# A nanobody interface on a RelE/StbE family toxin

## The starting design

The starting design was a 123-residue nanobody (VHH) set against a helical face of a bacterial type II toxin-antitoxin mRNA interferase toxin of the RelE/StbE family. All structures and outcomes described here were computed, and none has been tested experimentally.

Target: MAAYRVVLTPAAERQLAKMPHQAREMVAAVLVALGTNPRPTGCIKLSGTEDLWRIRVRQYRVIYQILDAELIVTIVKVGDRKDVYR

Starting design: QVQLVETGGGLVQAGGSLRLSCAASGSTFSSYVMGWFRQAPGKEREFVATIGGSGDDTYYADSVKGRFTISRDNGKNMVYLQMHSLKPEDTAIYYCAAIDPDDIGGGDGAAYWGQGTQVTVSS

Here is the predicted structure of the unmutated complex.
């Protein structure tokens, strides 16, 4: 039972900074929770070779990578559903 | 930096109630999202509840909805977790967390943590 270190890509940092204040607060709490359990109920593994995961927070989406060997969760993208898949 | 101290844990019978408190010291309390997490023996630390800086925006894990209430008093730098209808499955160490939404990837990780307070629910 290990805690994961949560890191954000520069893109994810910019995306989080653009959110309305209350949305940013709620998303931030979910990101911290991913560090304690990166595979919570409601997460979905995205198809492909990058081992990417998605979790929903109201209308927002968090795209992240889990590196079990390093105990790192990397937040790749964060944003409204219409923006995060661009 | 923020330092967090939890109090209010203890032994309670199933169906009972407890109120946990978290006292924060250090810099601007109202700018942090505050939360409660818990860790039962042999399990990963799990999310319980969070409350935004203004106190208006709360979010709960499904397992505690309707039984637990998070609140904060920014004048006293306090966060509370009111627990009702306690079950043996609620037995855990409960941790207070302070989350800076503008600095999640910062040096010491995503959050500041308290030392924890033990809650034991007997059947």
């Amino acid at each position: 039972m290990a805690a994961y270190r949560v890191v954000l890509t520069p893109a994810a940092e910019r995306q989080l900074a653009k959110m309305p204040h209350q949305a940013r607060e709620m998303v931030a709490a979910v990101l911290v929770a991913l560090g304690t359990n990166p595979r919570p109920t409601g997460c979905i593994k995205l198809s492909g070779t990058e081992d990417l995961w998605r979790i929903r927070v109201r209308q927002y989406r968090v795209i992240y990578q889990i590196l079990d060997a390093e105990l790192i969760v990397t937040i790749v993208k964060v944003g409204d559903r219409k923006d995060v898949y661009r | 930096q923020v330092q967090l101290v939890e109090t209010g844990g203890g032994l309670v019978q199933a169906g009972g109630s407890l109120r946990l408190s978290c006292a924060a010291s250090g810099s601007t309390f109202s700018s942090y999202v505050m939360g409660w997490f818990r860790q039962a023996p042999g399990k990963e630390r799990e999310f319980v509840a969070t409350i935004g800086g203004s106190g208006d925006d709360t979010y709960y894990a499904d397992s505690v909805k309707g039984r637990f209430t998070i609140s904060r008093d920014n004048g006293k730098n306090m966060v509370y977790l009111q627990m009702h209808s306690l079950k043996p499955e609620d037995t855990a160490i409960y941790y207070c967390a302070a989350i800076d939404p503008d600095d999640i990837g910062g040096g010491d990780g995503a959050a500041y943590w308290g030392q924890g307070t033990q809650v034991t629910v007997s059947s």

Residues are numbered sequentially along each chain, with no antibody numbering scheme.

The binder's CDR3 lay across the helix, with Ile99, Ile104 and Ala111 covering a hydrophobic patch formed by target Leu8, Ala28, Ala29, Leu31 and Val32. At one end, binder Asp102 formed a salt bridge with target Arg24, while Val33, Gly53 and Pro101 met target Glu25. Binder Thr50 rested on target Ala29, and the framework residues Phe37, Arg45 and Trp113 covered target Val32, Ala33 and Thr36.

Each mutant was compared with its parent, the best design up to that point.

## CDR3 and CDR2 along the helix

The first swap, G105E, replaced a CDR3 glycine that only grazed target Val6 and Leu8. The mutant was predicted to bind far worse, and no reliable pose emerged. A charged side chain probably suits this hydrophobic edge poorly, or the loop may need the flexibility of glycine.

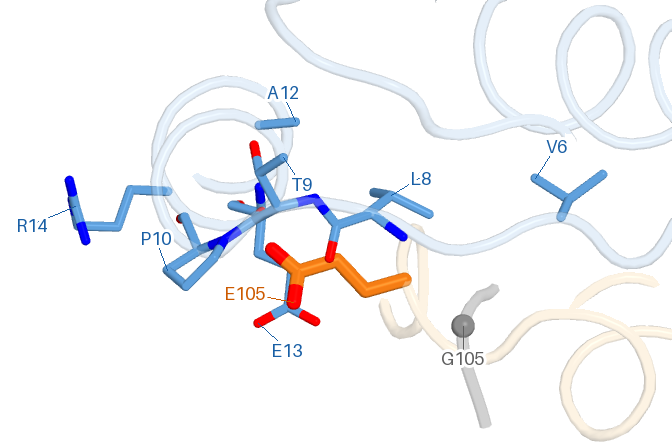
G105E (old side chain gray, new orange) laid onto the parent's pose, with target residues in blue, including Val6, Leu8 and Glu13. Here and below, any dashes link polar atoms that lie close in one sampled model; the description keeps to bonds found in a majority of the models.

In CDR2, D57Q altered an aspartate in light contact with target Gln22 and Met26. It was inferior by the score and could not be placed with confidence. The swap lengthened the side chain and removed its charge, but such faint contacts do not show which mattered.

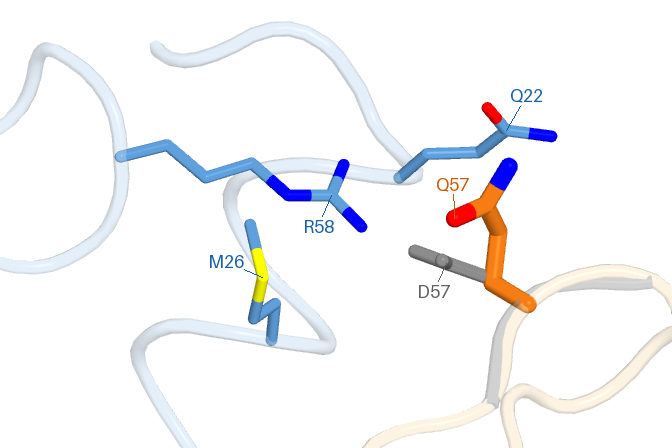
D57Q on the parent's pose, near target Gln22, Met26 and Arg58.

Binder Ile99 packed against target Ala28, Ala29 and Val32, and I99V shortened it by one carbon. Predicted binding was far worse, with no dependable pose. Alanines leave a helix surface low and flat, so the binder may need the full reach of isoleucine to fill the space above them.

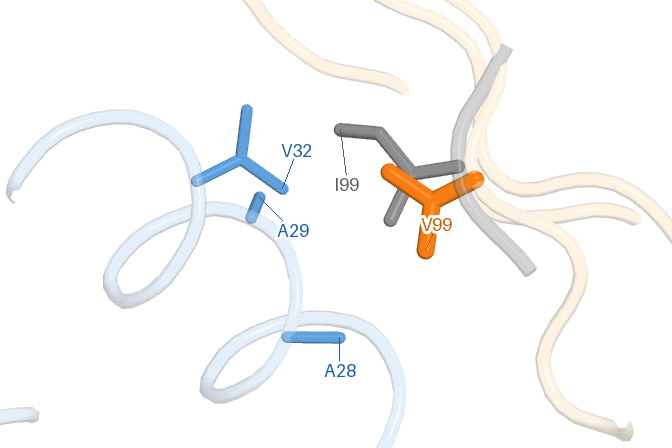
I99V on the parent's pose, facing target Ala28, Ala29 and Val32.

P101A removed a CDR3 proline that rested on target Glu25. This mutant was predicted to bind better and became the parent. Ala101 kept the same contact, so the gain may have come from the backbone, which in alanine is less constrained and has a free amide hydrogen.

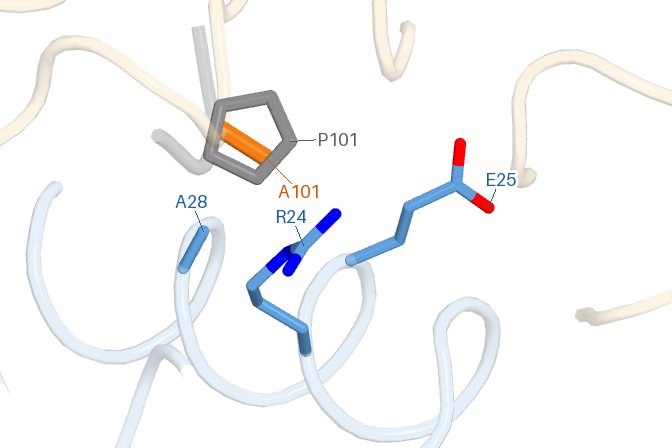
P101A beside target Arg24, Glu25 and Ala28.

## The edges of the hydrophobic patch and the CDR2 flank

In the new parent, binder Asp57 packed against target Gln22 and hydrogen-bonded to it. D57N, which kept the shape but removed the charge, was inferior by the score. The binder adopted a different pose, with Asn57 bonded to the backbone of target Tyr4 and lying against Val32. The carboxylate may therefore help to hold the original orientation.

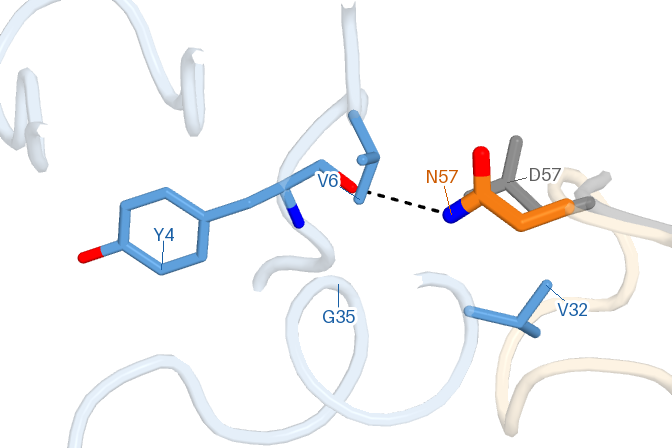
D57N with the old binder laid onto the new pose, near target Tyr4, Val6 and Val32.

G105Y put an aromatic ring on the glycine that brushed target Leu8. The mutant was predicted to bind far worse and had no trustworthy pose. Since glutamate had fared similarly, limited room or a need for glycine's backbone geometry seemed a likelier cause than charge.

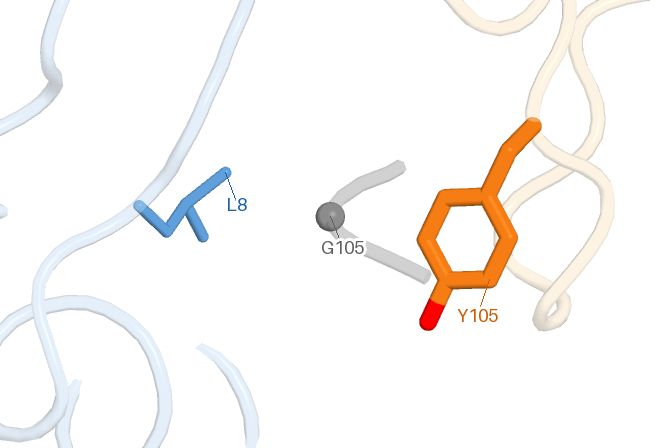
G105Y on the parent's pose, next to target Leu8.

Binder Ala111 made only slight contact with target Val32 before A111W enlarged it. By the score, the mutant was far inferior, and its placement was uncertain. The indole probably could not fit where CDR3 passes close to the helix.

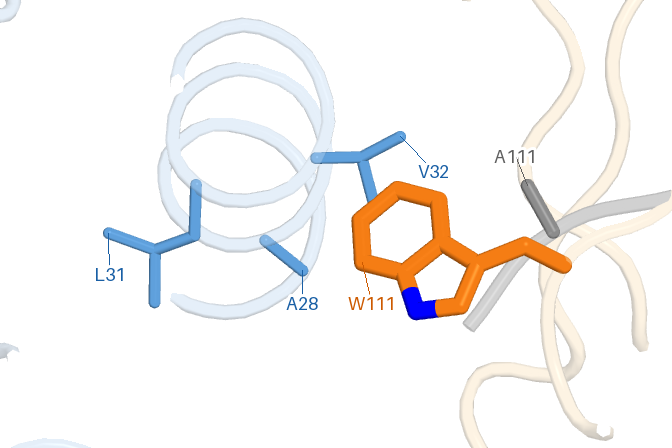
A111W on the parent's pose, with target Ala28, Leu31 and Val32.

D57L exchanged the aspartate bonded to target Gln22 for a hydrophobic residue of similar size. Far worse binding was predicted, without a credible pose. Leucine cannot hydrogen-bond through its side chain, a likely drawback on this polar flank.

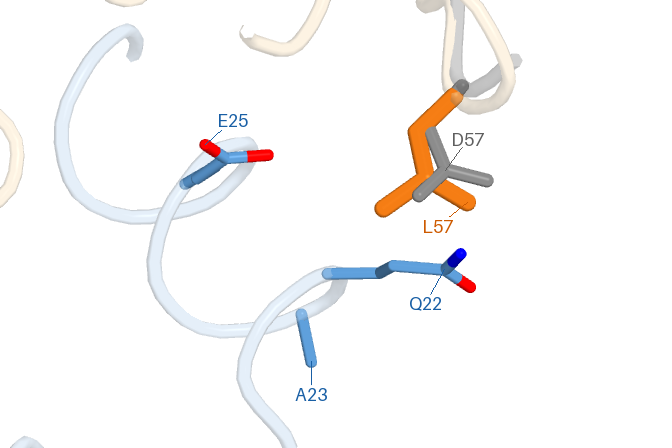
D57L on the parent's pose, near target Gln22, Ala23 and Glu25.

Nearby, binder Tyr59 lay against target Met26, Val30, Val57 and Arg58. The swap Y59K gave a mutant that was far inferior by the score and had no well-defined pose. Lysine would bring a positive charge close to Arg58 and to several nonpolar side chains, which may account for the loss.

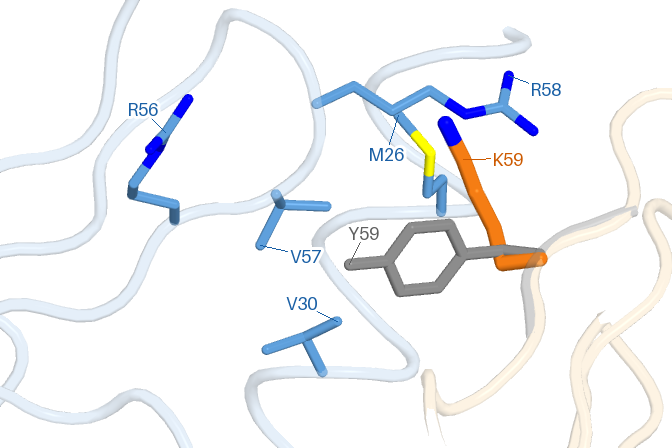
Y59K on the parent's pose, with target Met26, Val30, Val57 and Arg58.

G109F added a ring at a CDR3 glycine that had no consistent contact with the target. The mutant was predicted to bind better and became the parent, retaining P101A. Phe109 packed against target Leu8, Ala28, Leu31 and Val32, and its backbone hydrogen-bonded to that of the strand residue Val6.

The loop also rearranged. Binder Ile104 left target Ala28 and Leu31 for Leu16, Ile99 gained packing against Ala28, and Asp108 met Arg5. The ring probably filled the hydrophobic groove between strand and helix more fully than Ile104 had.

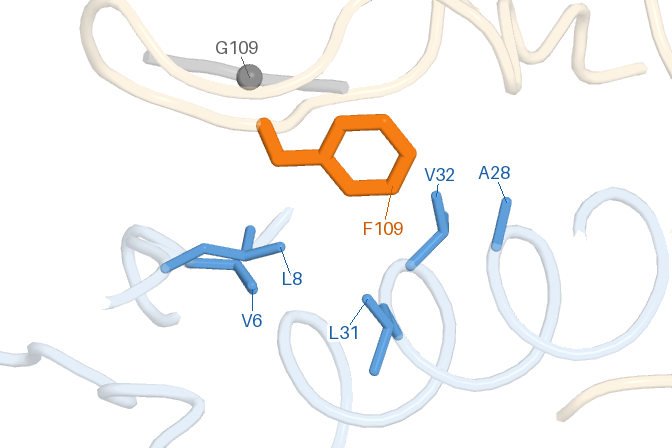
G109F with the old binder laid onto the new pose, among target Val6, Leu8, Ala28, Leu31 and Val32.

## The polar rim and the strand-helix groove

A101D placed a carboxylate where alanine touched target Glu25. Predicted binding was far worse, and no pose was convincing. Although target Arg24 was close, repulsion from Glu25 probably outweighed any attraction to it.

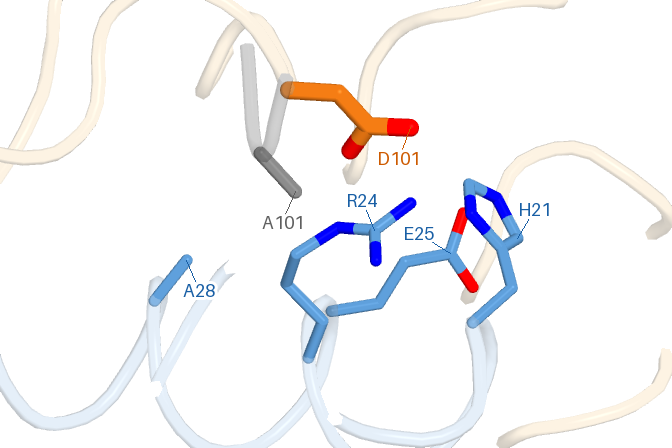
A101D on the parent's pose, near target His21, Arg24 and Glu25.

D57L was then tested in the Phe109 background, where Asp57 still packed against target Gln22. It was again far inferior by the score, with no reliable pose. The added packing in CDR3 apparently did not make up for losing the aspartate.

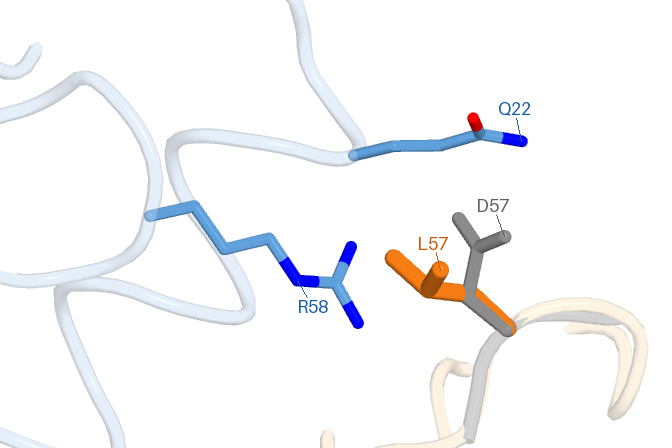
D57L on the parent's pose, with target Gln22 and Arg58.

F109D replaced the ring that contacted target Leu8, Ala28, Leu31 and Val32, at the position whose backbone bonded to Val6. The mutant was predicted to bind far worse and could not be positioned reliably. Aspartate would give up the hydrophobic packing and bring a charge into a nonpolar groove, where shedding its water is costly.

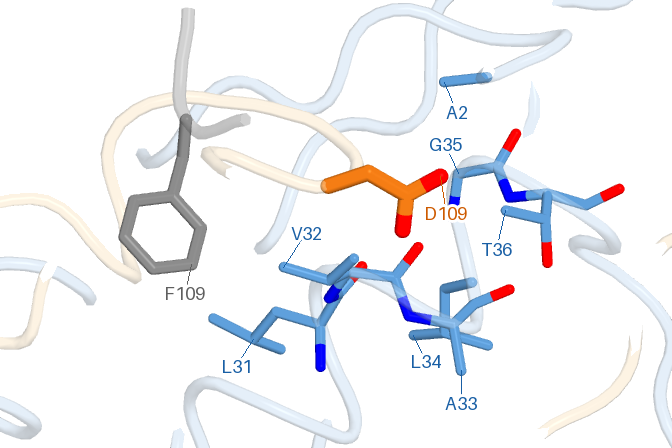
F109D on the parent's pose, with target residues including Leu31, Val32 and Thr36.

By this stage binder Tyr59 only skimmed target Met26 and Arg58. Y59A, which cut it back to a methyl group, was superior by the score and was carried forward with P101A and G109F. Ala59 had no persistent target contact, and packing was lost between binder Glu44 and target Asn37 and between binder Asp108 and target Arg5.

These contacts do not explain the gain. The ring was evidently dispensable in this parent, which suggests that the earlier penalty for lysine came from what it introduced.

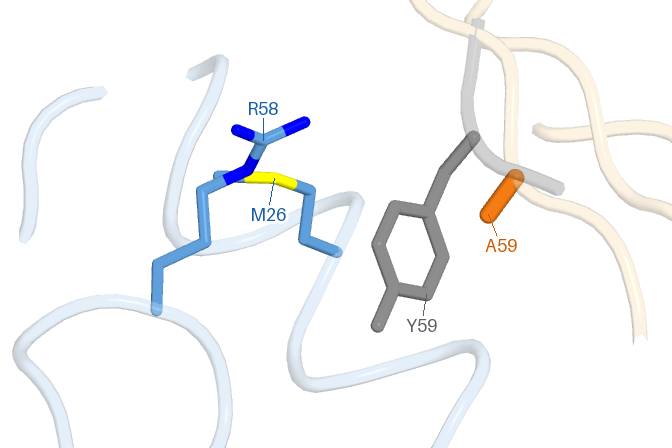
Y59A beside target Met26 and Arg58.

## The helix face and its surrounding loops

F109L put a smaller hydrophobic side chain in place of the ring lying against target Leu8, Ala28, Leu31 and Val32. It was predicted to bind worse. Leu109 kept the backbone bond to Val6 and packed against Val6, Leu31 and Val32, but no longer reached Leu8 or Ala28.

Binder Phe37 also lost target Val32, while Asp57 gained contact with target Met26 and a salt bridge with Arg58. Leucine seemed to have the chemistry for the groove but too little bulk to span it.

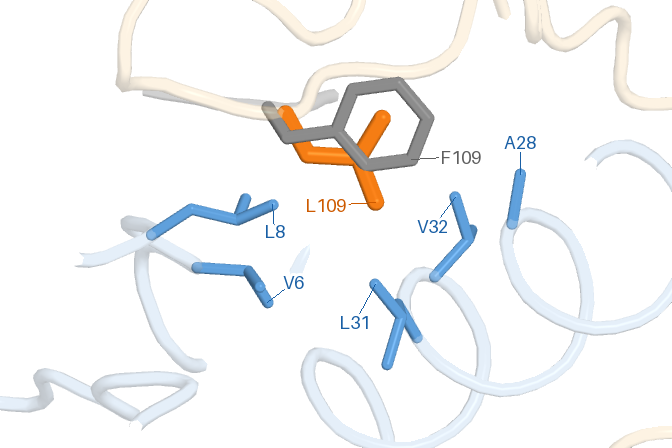
F109L among target Val6, Leu8, Ala28, Leu31 and Val32.

I99L moved the branch point of the side chain covering target Ala28, Ala29 and Val32. The mutant was far inferior by the score, and its pose was unresolved. Together with the valine result, this suggested that the site depends on both the length and the shape of isoleucine.

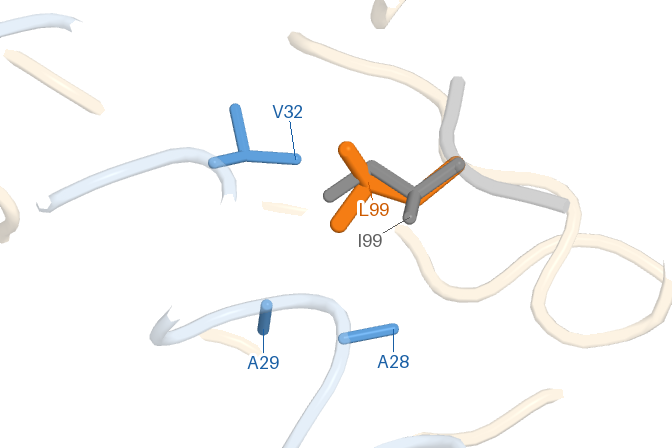
I99L on the parent's pose, facing target Ala28, Ala29 and Val32.

A111S added a hydroxyl to the alanine resting on target Val32. Far worse binding was predicted. Ser111 made no lasting contact, the backbone bond from binder Phe109 to target Val6 disappeared, and binder Trp113 lost target Thr36. As both serine and tryptophan did poorly, the position appeared to need a side chain that is small and nonpolar.

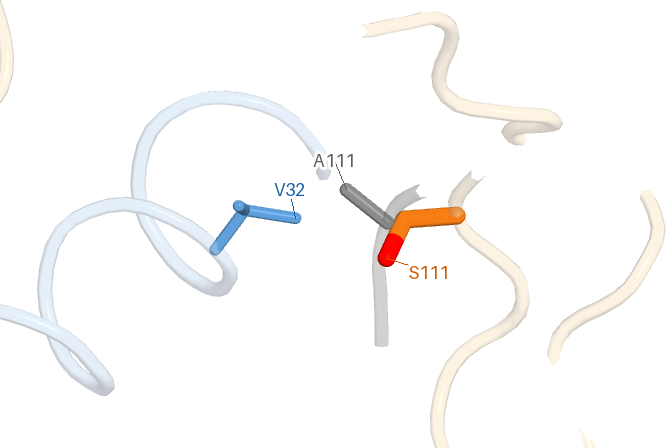
A111S next to target Val32.

In CDR2, the backbone of Gly53 hydrogen-bonded to target Glu25. G53Y was far inferior by the score and yielded no dependable pose. A bulky side chain may have prevented the close approach that this bond requires.

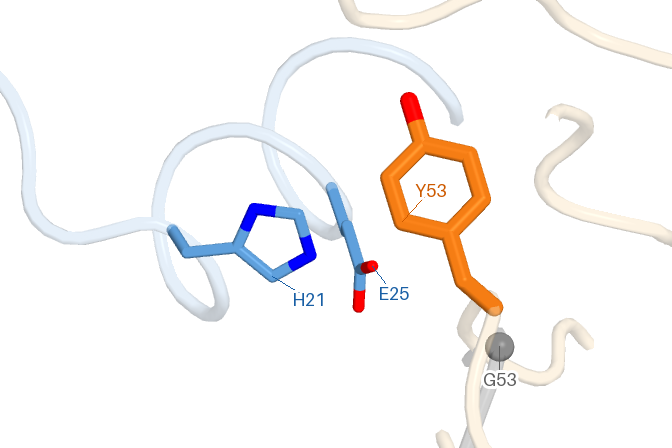
G53Y on the parent's pose, near target His21 and Glu25.

I104M made the side chain touching target Leu16 longer and more flexible. The mutant was predicted to bind about as well as the parent, which was retained. Met104 kept Leu16 and also reached target Arg24 and Ala28. This position seemed to tolerate either hydrophobic residue, and the extra contacts brought no clear benefit.

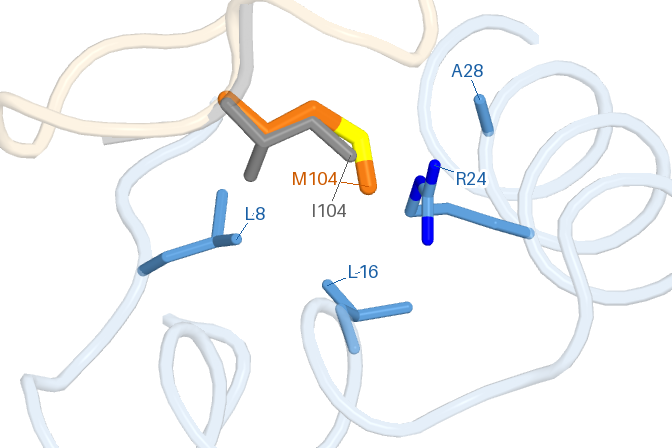
I104M with target Leu8, Leu16, Arg24 and Ala28.

## The resulting complex

The best design was Y59A+P101A+G109F. It was predicted to bind far better than the starting design, and its interface was modelled with confidence.

Final design: QVQLVETGGGLVQAGGSLRLSCAASGSTFSSYVMGWFRQAPGKEREFVATIGGSGDDTAYADSVKGRFTISRDNGKNMVYLQMHSLKPEDTAIYYCAAIDADDIGGGDFAAYWGQGTQVTVSS

In this complex, the backbone of binder Ala101 hydrogen-bonded to target Arg24, and binder Asp108 formed a salt bridge with target Arg5. Binder Asp57 bonded to target Gln22, although it lay close to the like charge of Glu25.

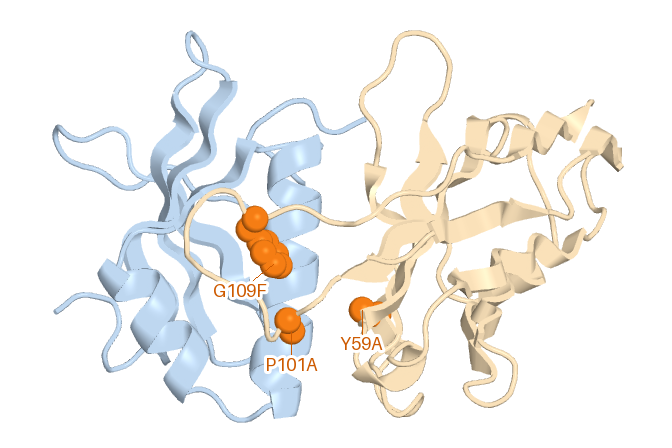
The whole final complex, with the target in pale blue, the binder in pale orange and the side chains that differ from the start as orange spheres.

## What the target wants from a binder

The predictions favored closely fitted hydrophobic cover of target Leu8, Ala28, Ala29, Leu31 and Val32. On the binder, this meant isoleucine at 99, alanine at 111 and phenylalanine at 109, whose backbone also bonded to target Val6. Either isoleucine or methionine served at 104. Framework Phe37, Arg45 and Trp113 extended the cover to target Thr36, although they were never varied.

Around that core, the predictions favored small binder residues, with glycine at 53 and 105 and alanine at 59 and 101. Aspartate at 57, facing target Gln22, outperformed every replacement tried. Binder Asp102 and Asp108 paired with target Arg24 and Arg5, but their contributions were not tested.

The predictions disfavored charge in the hydrophobic groove, an acid at 101 beside target Glu25, and lysine at 59 near target Arg58. They also weighed against bulk at 53, 105 or 111, a hydroxyl at 111, and even conservative swaps at 99.